# Minibinder mutations against a PilZ domain protein

The target is a PilZ domain-containing protein from Nitrospirota, or possibly one domain of it. The site includes a helix, the strand and loop leading into it, and nearby residues from the N-terminal region.

Target sequence: MEQEQRQNQRFPVRFRSSFTSLNIVGGDGALVDLSLRGCRIDSAVEVRPGTSLELRIQVSEDEPPLRAQEAVVRWSRPRQFGLEFVTLAPEEWARLQHTVTQLELHPYQRVAADGDSQAA

Starting minibinder, 90 residues: QKYGFSEEEIEEYIELVEDEELREETRREYYSKKSEREVVKLIMTELIKAYFRRVGILKEEIEFYLRQNDNYLKNAKEDLRSLLEFLRKQ

Co-folded model of the target and the binder:
Amino acid sequence: MEQEQRQNQRFPVRFRSSFTSLNIVGGDGALVDLSLRGCRIDSAVEVRPGTSLELRIQVSEDEPPLRAQEAVVRWSRPRQFGLEFVTLAPEEWARLQHTVTQLELHPYQRVAADGDSQAA
Amino acid sequence: QKYGFSEEEIEEYIELVEDEELREETRREYYSKKSEREVVKLIMTELIKAYFRRVGILKEEIEFYLRQNDNYLKNAKEDLRSLLEFLRKQ
């Protein structure tokens, strides 16, 4: 049915994000798309496929970052990698589902790509 | 695997299971000492369903969340406490 295809649908976004691994990798990036299953992130940090990350996504300036306790890197290329979500708490899953539903109803209006990617 | 719940906590969570038959089966499983993990999984599943229904998550998406290799059990103690607090507010 079309429902499974909609769950895989990716929506263009520009959300600030930060990510950490248990051992070595941490950094910042910007989401360039989002689905219920994962996201793509622009970042200067290079990560290897198979790496597990904790991911935080600023979906609204008025709310705490949406947190995925675990996401796994599925592919990587210079300045961009793809994540699949593995573990979200029930409340974070509800926030993700709500965010994706709002993007379907009100497609993201693009803002300047560099506005939220200040490196520290 | 042991999650460290007290008996009072487990009884409290069992009482939130709406289906009386399932509630009594869960209680029986717990006191038979078969497996804390299986009891926690059953309770967690029912509380997640109750929470998702209240916040308007559709059935297909609830099922999608619950099929992820028990990943939702990693933080069961904190997550059950959160779900209980939300569900009590009604």

Every structure and binding outcome here is computed rather than measured. Each mutant is built from the baseline, the best binder so far, and compared with it.

## 1. F64K and Y65F

Problem: Is the F64K, Y65F mutant predicted to be at least as good as the baseline?

Solution: No, it falls short. In binder helix 4, Phe64 rests against target Arg37 and Trp93, whereas lysine only grazes target Gln3. Binder Phe65 keeps tyrosine's packing but loses its hydrogen bond to the target's Leu88 backbone. This pair alone cannot assign the blame.

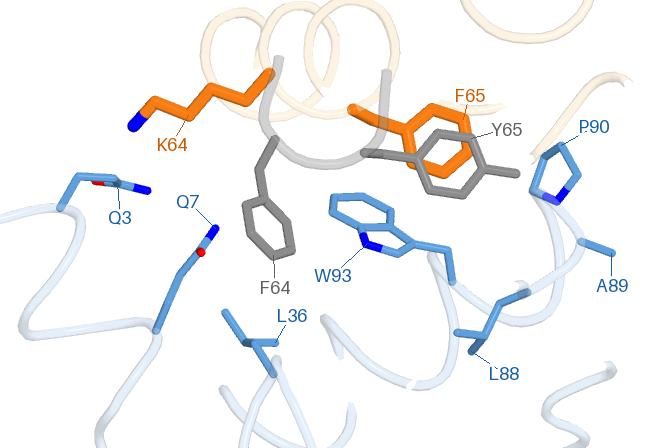
F64K and Y65F, with old side chains gray, new ones orange, and target residues, including Gln3, Leu88 and Trp93, blue. Throughout, dashed lines are the polar contacts of just the one model drawn; only those that persist from model to model count as bonds in the text.

## 2. F64D

Problem: Is F64D a favourable change for binding?

Solution: It is neutral in the prediction, and the baseline stays. Aspartate gives up the ring's contacts with target Arg37 and Trp93 and just brushes target Gln7, suggesting that this ring is dispensable here.

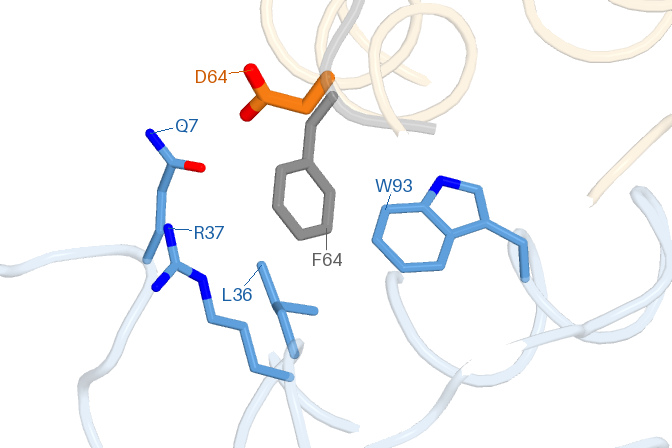
F64D beside target Gln7, Arg37 and Trp93.

## 3. Y65F

Problem: Is predicted binding worse or better with Y65F alone?

Solution: Better, and Y65F joins the baseline. The hydrogen bond to target Leu88 goes, but the ring still meets target Pro90 and Trp93. Binder Phe52 gains contact with target Ala94, while binder Tyr51 leaves target Pro90. A shift in packing may outweigh the lost bond in this setting.

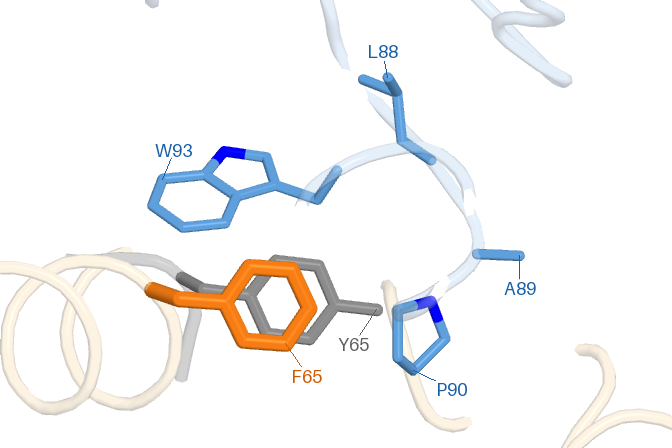
Y65F beside target Leu88, Pro90 and Trp93.

## 4. F65P

Problem: Does the F65P mutant lose affinity?

Solution: Yes, predicted affinity drops sharply, and no reliable complex emerges. Proline removes the ring lying against target Pro90 and Trp93 and, lacking a backbone amide hydrogen, may also distort binder helix 4.

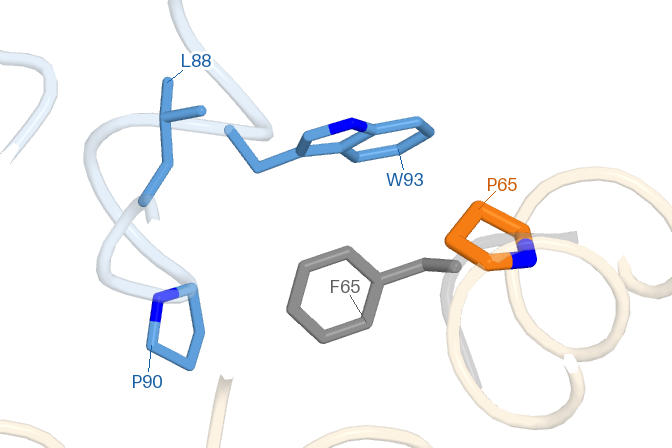
F65P overlaid on the earlier pose, near target Pro90 and Trp93.

## 5. S82K

Problem: Does S82K at least match the baseline?

Solution: No, its predicted binding is weaker. In binder helix 5, serine's hydrogen bond to target Glu91 becomes a salt bridge. The charge pair may not repay the cost of desolvating and ordering a long, flexible lysine.

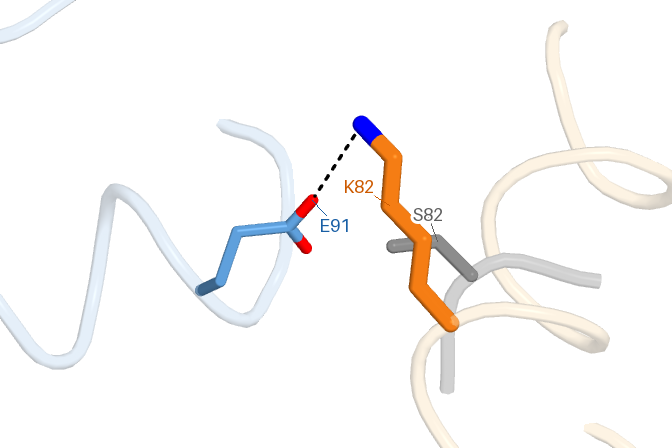
S82K beside target Glu91.

## 6. F64Y and F65K

Problem: Do F64Y and F65K together favour binding?

Solution: No, they are predicted to be very unfavourable, and the pose is uncertain. Binder position 64 gains only a hydroxyl, while 65 trades its ring for a charge beside target Pro90 and Trp93. Lysine seems the likelier cause, though neither mutation is isolated.

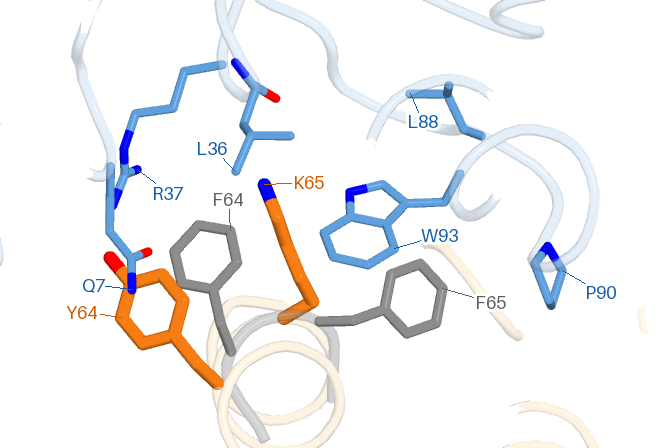
F64Y and F65K overlaid on the earlier pose, near target Arg37, Pro90 and Trp93.

## 7. I48M and S82F

Problem: Is binding worse or better with I48M and S82F?

Solution: It is predicted to be far worse. Methionine in binder helix 3 keeps isoleucine's contact with target Pro90, while binder Phe82 replaces a hydrogen bond with a nonpolar ring against target Glu91. Despite new contacts elsewhere, binder Phe65 and Leu83 leave target Pro90, and binder Phe64 leaves target Trp93, suggesting a poorer central fit.

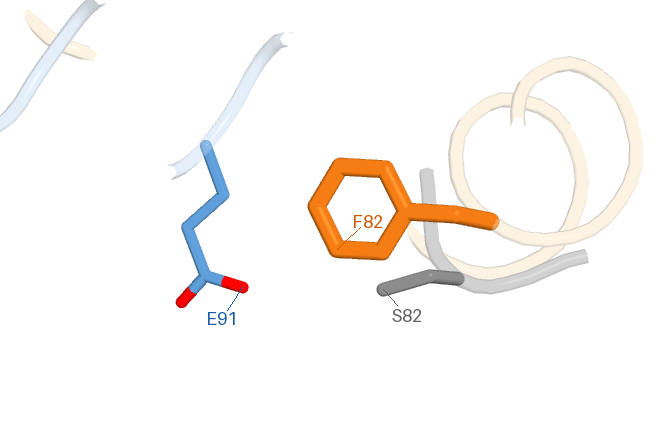
S82F beside target Glu91.

## 8. F52H and I57Q

Problem: Do F52H and I57Q cost affinity?

Solution: Yes, the predicted loss is large, with no dependable pose. Phe52 in binder helix 3 covers target Pro90, Trp93 and Ala94, and Ile57 in the following loop meets target Ala94 and Gln97. More polar replacements probably suit this largely nonpolar patch poorly.

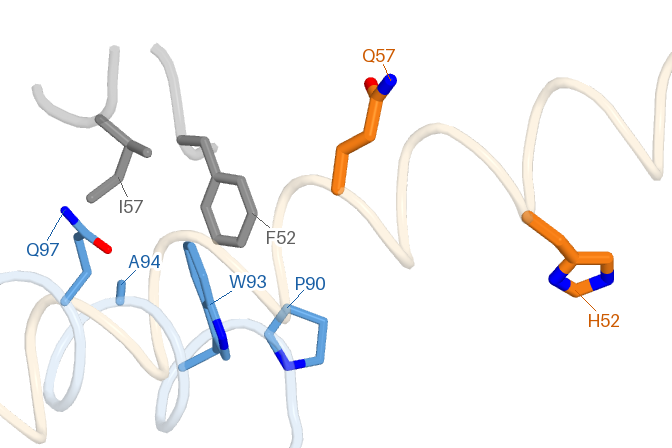
F52H and I57Q overlaid on the earlier pose, near target Pro90, Trp93, Ala94 and Gln97.

## 9. F65N

Problem: Does F65N clear the bar set by the baseline?

Solution: No, it falls far short in the prediction, and its placement is unresolved. A small polar amide probably cannot replace a broad ring against target Pro90 and Trp93.

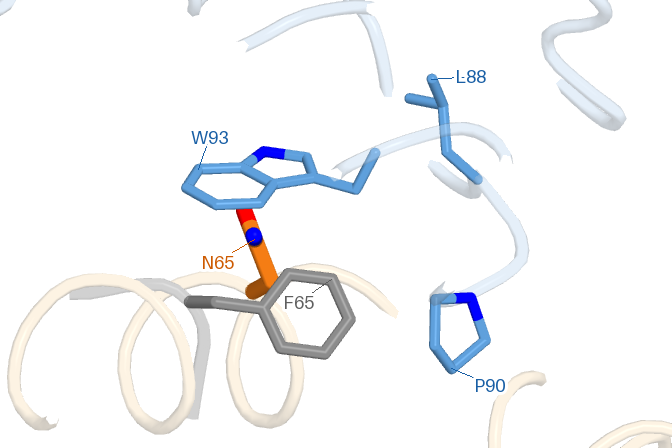
F65N overlaid on the earlier pose, near target Pro90 and Trp93.

## 10. F64A and D79M

Problem: Are F64A and D79M a favourable pair?

Solution: No, predicted binding is much poorer, with no trustworthy pose. Alanine removes the ring touching target Gln7, Arg37 and Trp93, and methionine replaces the binder's helix 5 aspartate against target Pro90. The earlier tolerance of F64D casts suspicion on D79M, without proving it responsible.

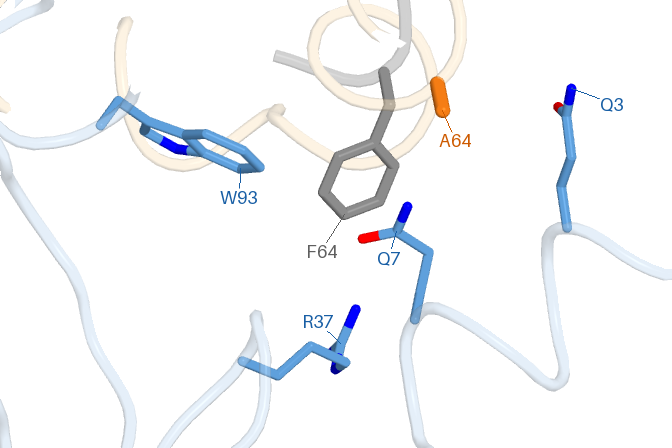
F64A beside target Gln7, Arg37 and Trp93.

## 11. F52W and E61T

Problem: Does binding improve or worsen with F52W and E61T?

Solution: Modelled binding worsens greatly, and the complex is uncertain. Tryptophan may crowd target Pro90, Trp93 and Ala94. Threonine, a weaker helix former, replaces the glutamate in binder helix 4 that touches target Gln97. Either could contribute.

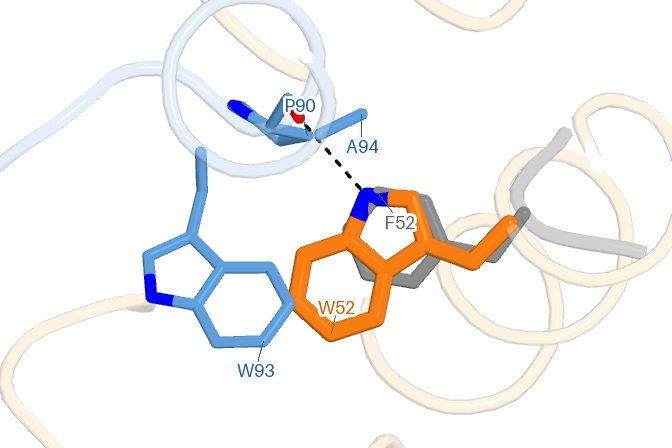
F52W beside target Pro90, Trp93 and Ala94.

## 12. E61D

Problem: Does the E61D mutant lose affinity?

Solution: No, it gains predicted affinity and becomes the baseline. Glutamate simply leans on target Gln97. Aspartate keeps that contact, forms a salt bridge with target Arg6, hydrogen-bonds to target Gln7 and Gln97, and touches target Trp93. Being one methylene shorter apparently places the same charge among better partners.

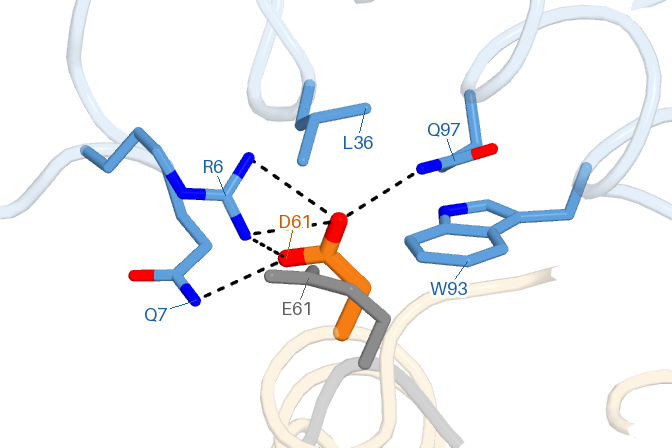
E61D beside target Arg6, Gln7, Trp93 and Gln97.

## 13. I48F

Problem: Is the I48F mutant at least as good as the baseline?

Solution: No, it is predicted to be far weaker and cannot be placed reliably. Binder Ile48 sits against target Pro90, where a larger, rigid ring may not fit.

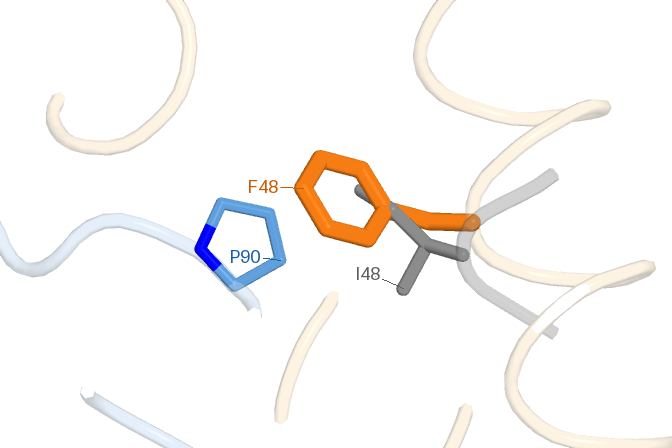
I48F overlaid on the earlier pose, near target Pro90.

## 14. D61Q and Y72M

Problem: Do D61Q and Y72M help binding?

Solution: No, the prediction is strongly unfavourable and the pose doubtful. Glutamine is longer than aspartate and lacks the charge that pairs with target Arg6. The binder's loop residue Tyr72 only skims target Leu88, so D61Q is the more plausible cause.

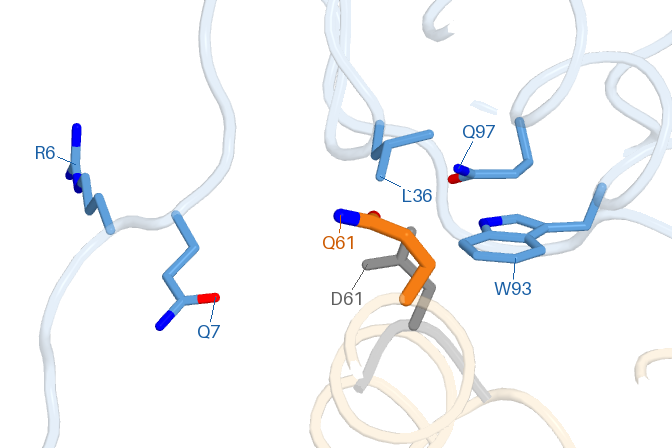
D61Q beside target Arg6, Gln7 and Gln97.

## 15. F52Y and F65R

Problem: Is binding worse or better with F52Y and F65R?

Solution: Much worse by computation, with no convincing complex. Both original rings touch target Trp93. Adding a hydroxyl to one and swapping the other for arginine may force polar groups into nonpolar surroundings.

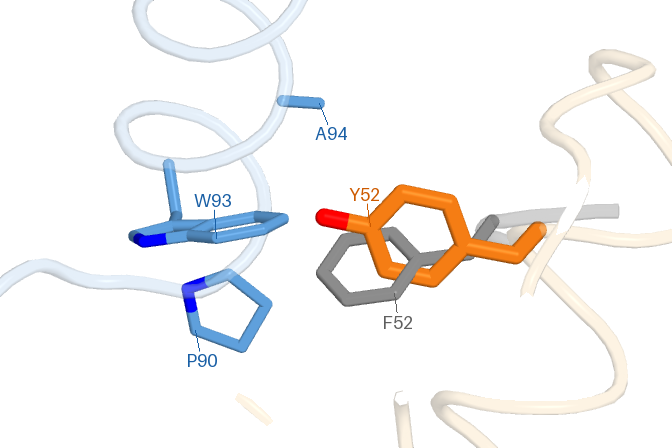
F52Y overlaid on the earlier pose, near target Pro90, Trp93 and Ala94.

## 16. I57Y and F64L

Problem: Is affinity lost with I57Y and F64L?

Solution: Yes, a large loss is predicted, and the pose is unsettled. In the baseline, binder Ile57 meets target Ala94, Gln97 and His98, where tyrosine may be too bulky. Leucine replaces a ring spanning target Gln7, Leu36, Arg37 and Trp93. The two effects cannot be separated.

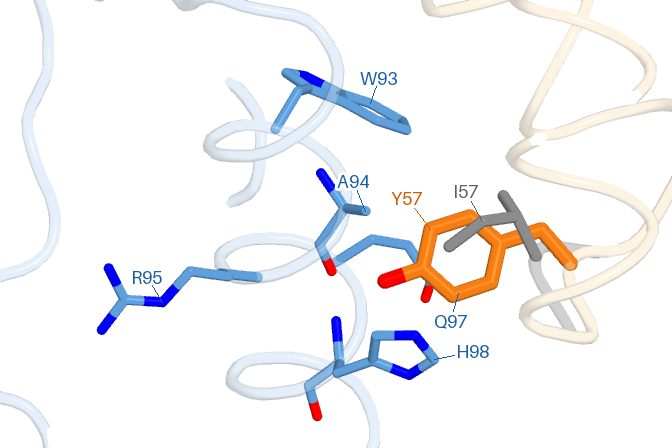
I57Y overlaid on the earlier pose, near target Ala94, Gln97 and His98.

## 17. F65Y and L84A

Problem: Does the F65Y, L84A mutant measure up to the baseline?

Solution: Yes, it surpasses it in predicted binding, and both mutations are kept. Binder Phe65 in this baseline touches only target Trp93; tyrosine also reaches target Pro90 and restores the hydrogen bond to the target's Leu88 backbone. Binder Tyr51 regains target Pro90. Position 84 in binder helix 5 has no lasting target contact before or after. Since Y65F helped earlier, the gain may depend on binder Asp61 or on an effect of L84A that contacts do not reveal.

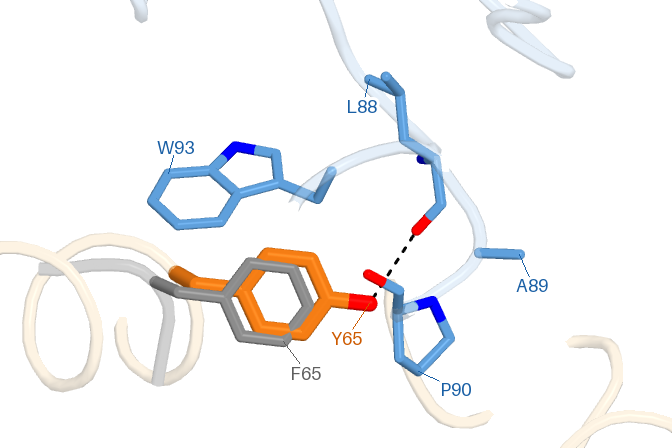
F65Y beside target Leu88, Pro90 and Trp93.

## What the target wants

Mutant 17 is the best overall. It differs from the start only by E61D and L84A, yet is predicted to bind far better, with a confidently modelled interface.

Final sequence: QKYGFSEEEIEEYIELVEDEELREETRREYYSKKSEREVVKLIMTELIKAYFRRVGILKEDIEFYLRQNDNYLKNAKEDLRSLAEFLRKQ

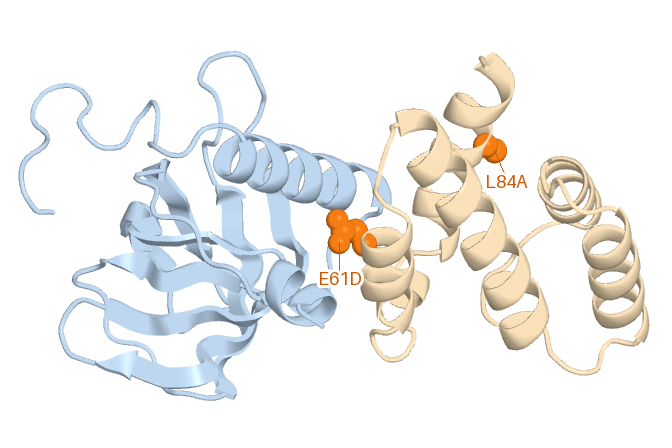
The final complex, with the target pale blue, the binder pale orange, and the E61D and L84A side chains as orange spheres.

The predictions favour close, mostly nonpolar packing around target Pro90, Trp93 and Ala94. The binder supplies it with isoleucines at 48 and 57, phenylalanine at 52 and an aromatic ring at 65, supported by Tyr51, Asp79 and Leu83. Whether tyrosine or phenylalanine serves better at 65 may depend on the surrounding sequence. The ring at 64 appears less essential, at least in the starting design.

Beside this patch, they favour a short acidic side chain at binder position 61, facing target Arg6, Gln7 and Gln97, and a small polar serine at 82. The binder's Glu60, Asn71, Lys74 and Asn75 add polar contacts, though no mutant tests them.

The predictions argue against proline or nonaromatic polar residues at binder position 65, phenylalanine at 48 and lysine at 82. Replacing binder Phe52, Ile57, Asp61 or Asp79 also looks risky, although that evidence comes from paired mutations.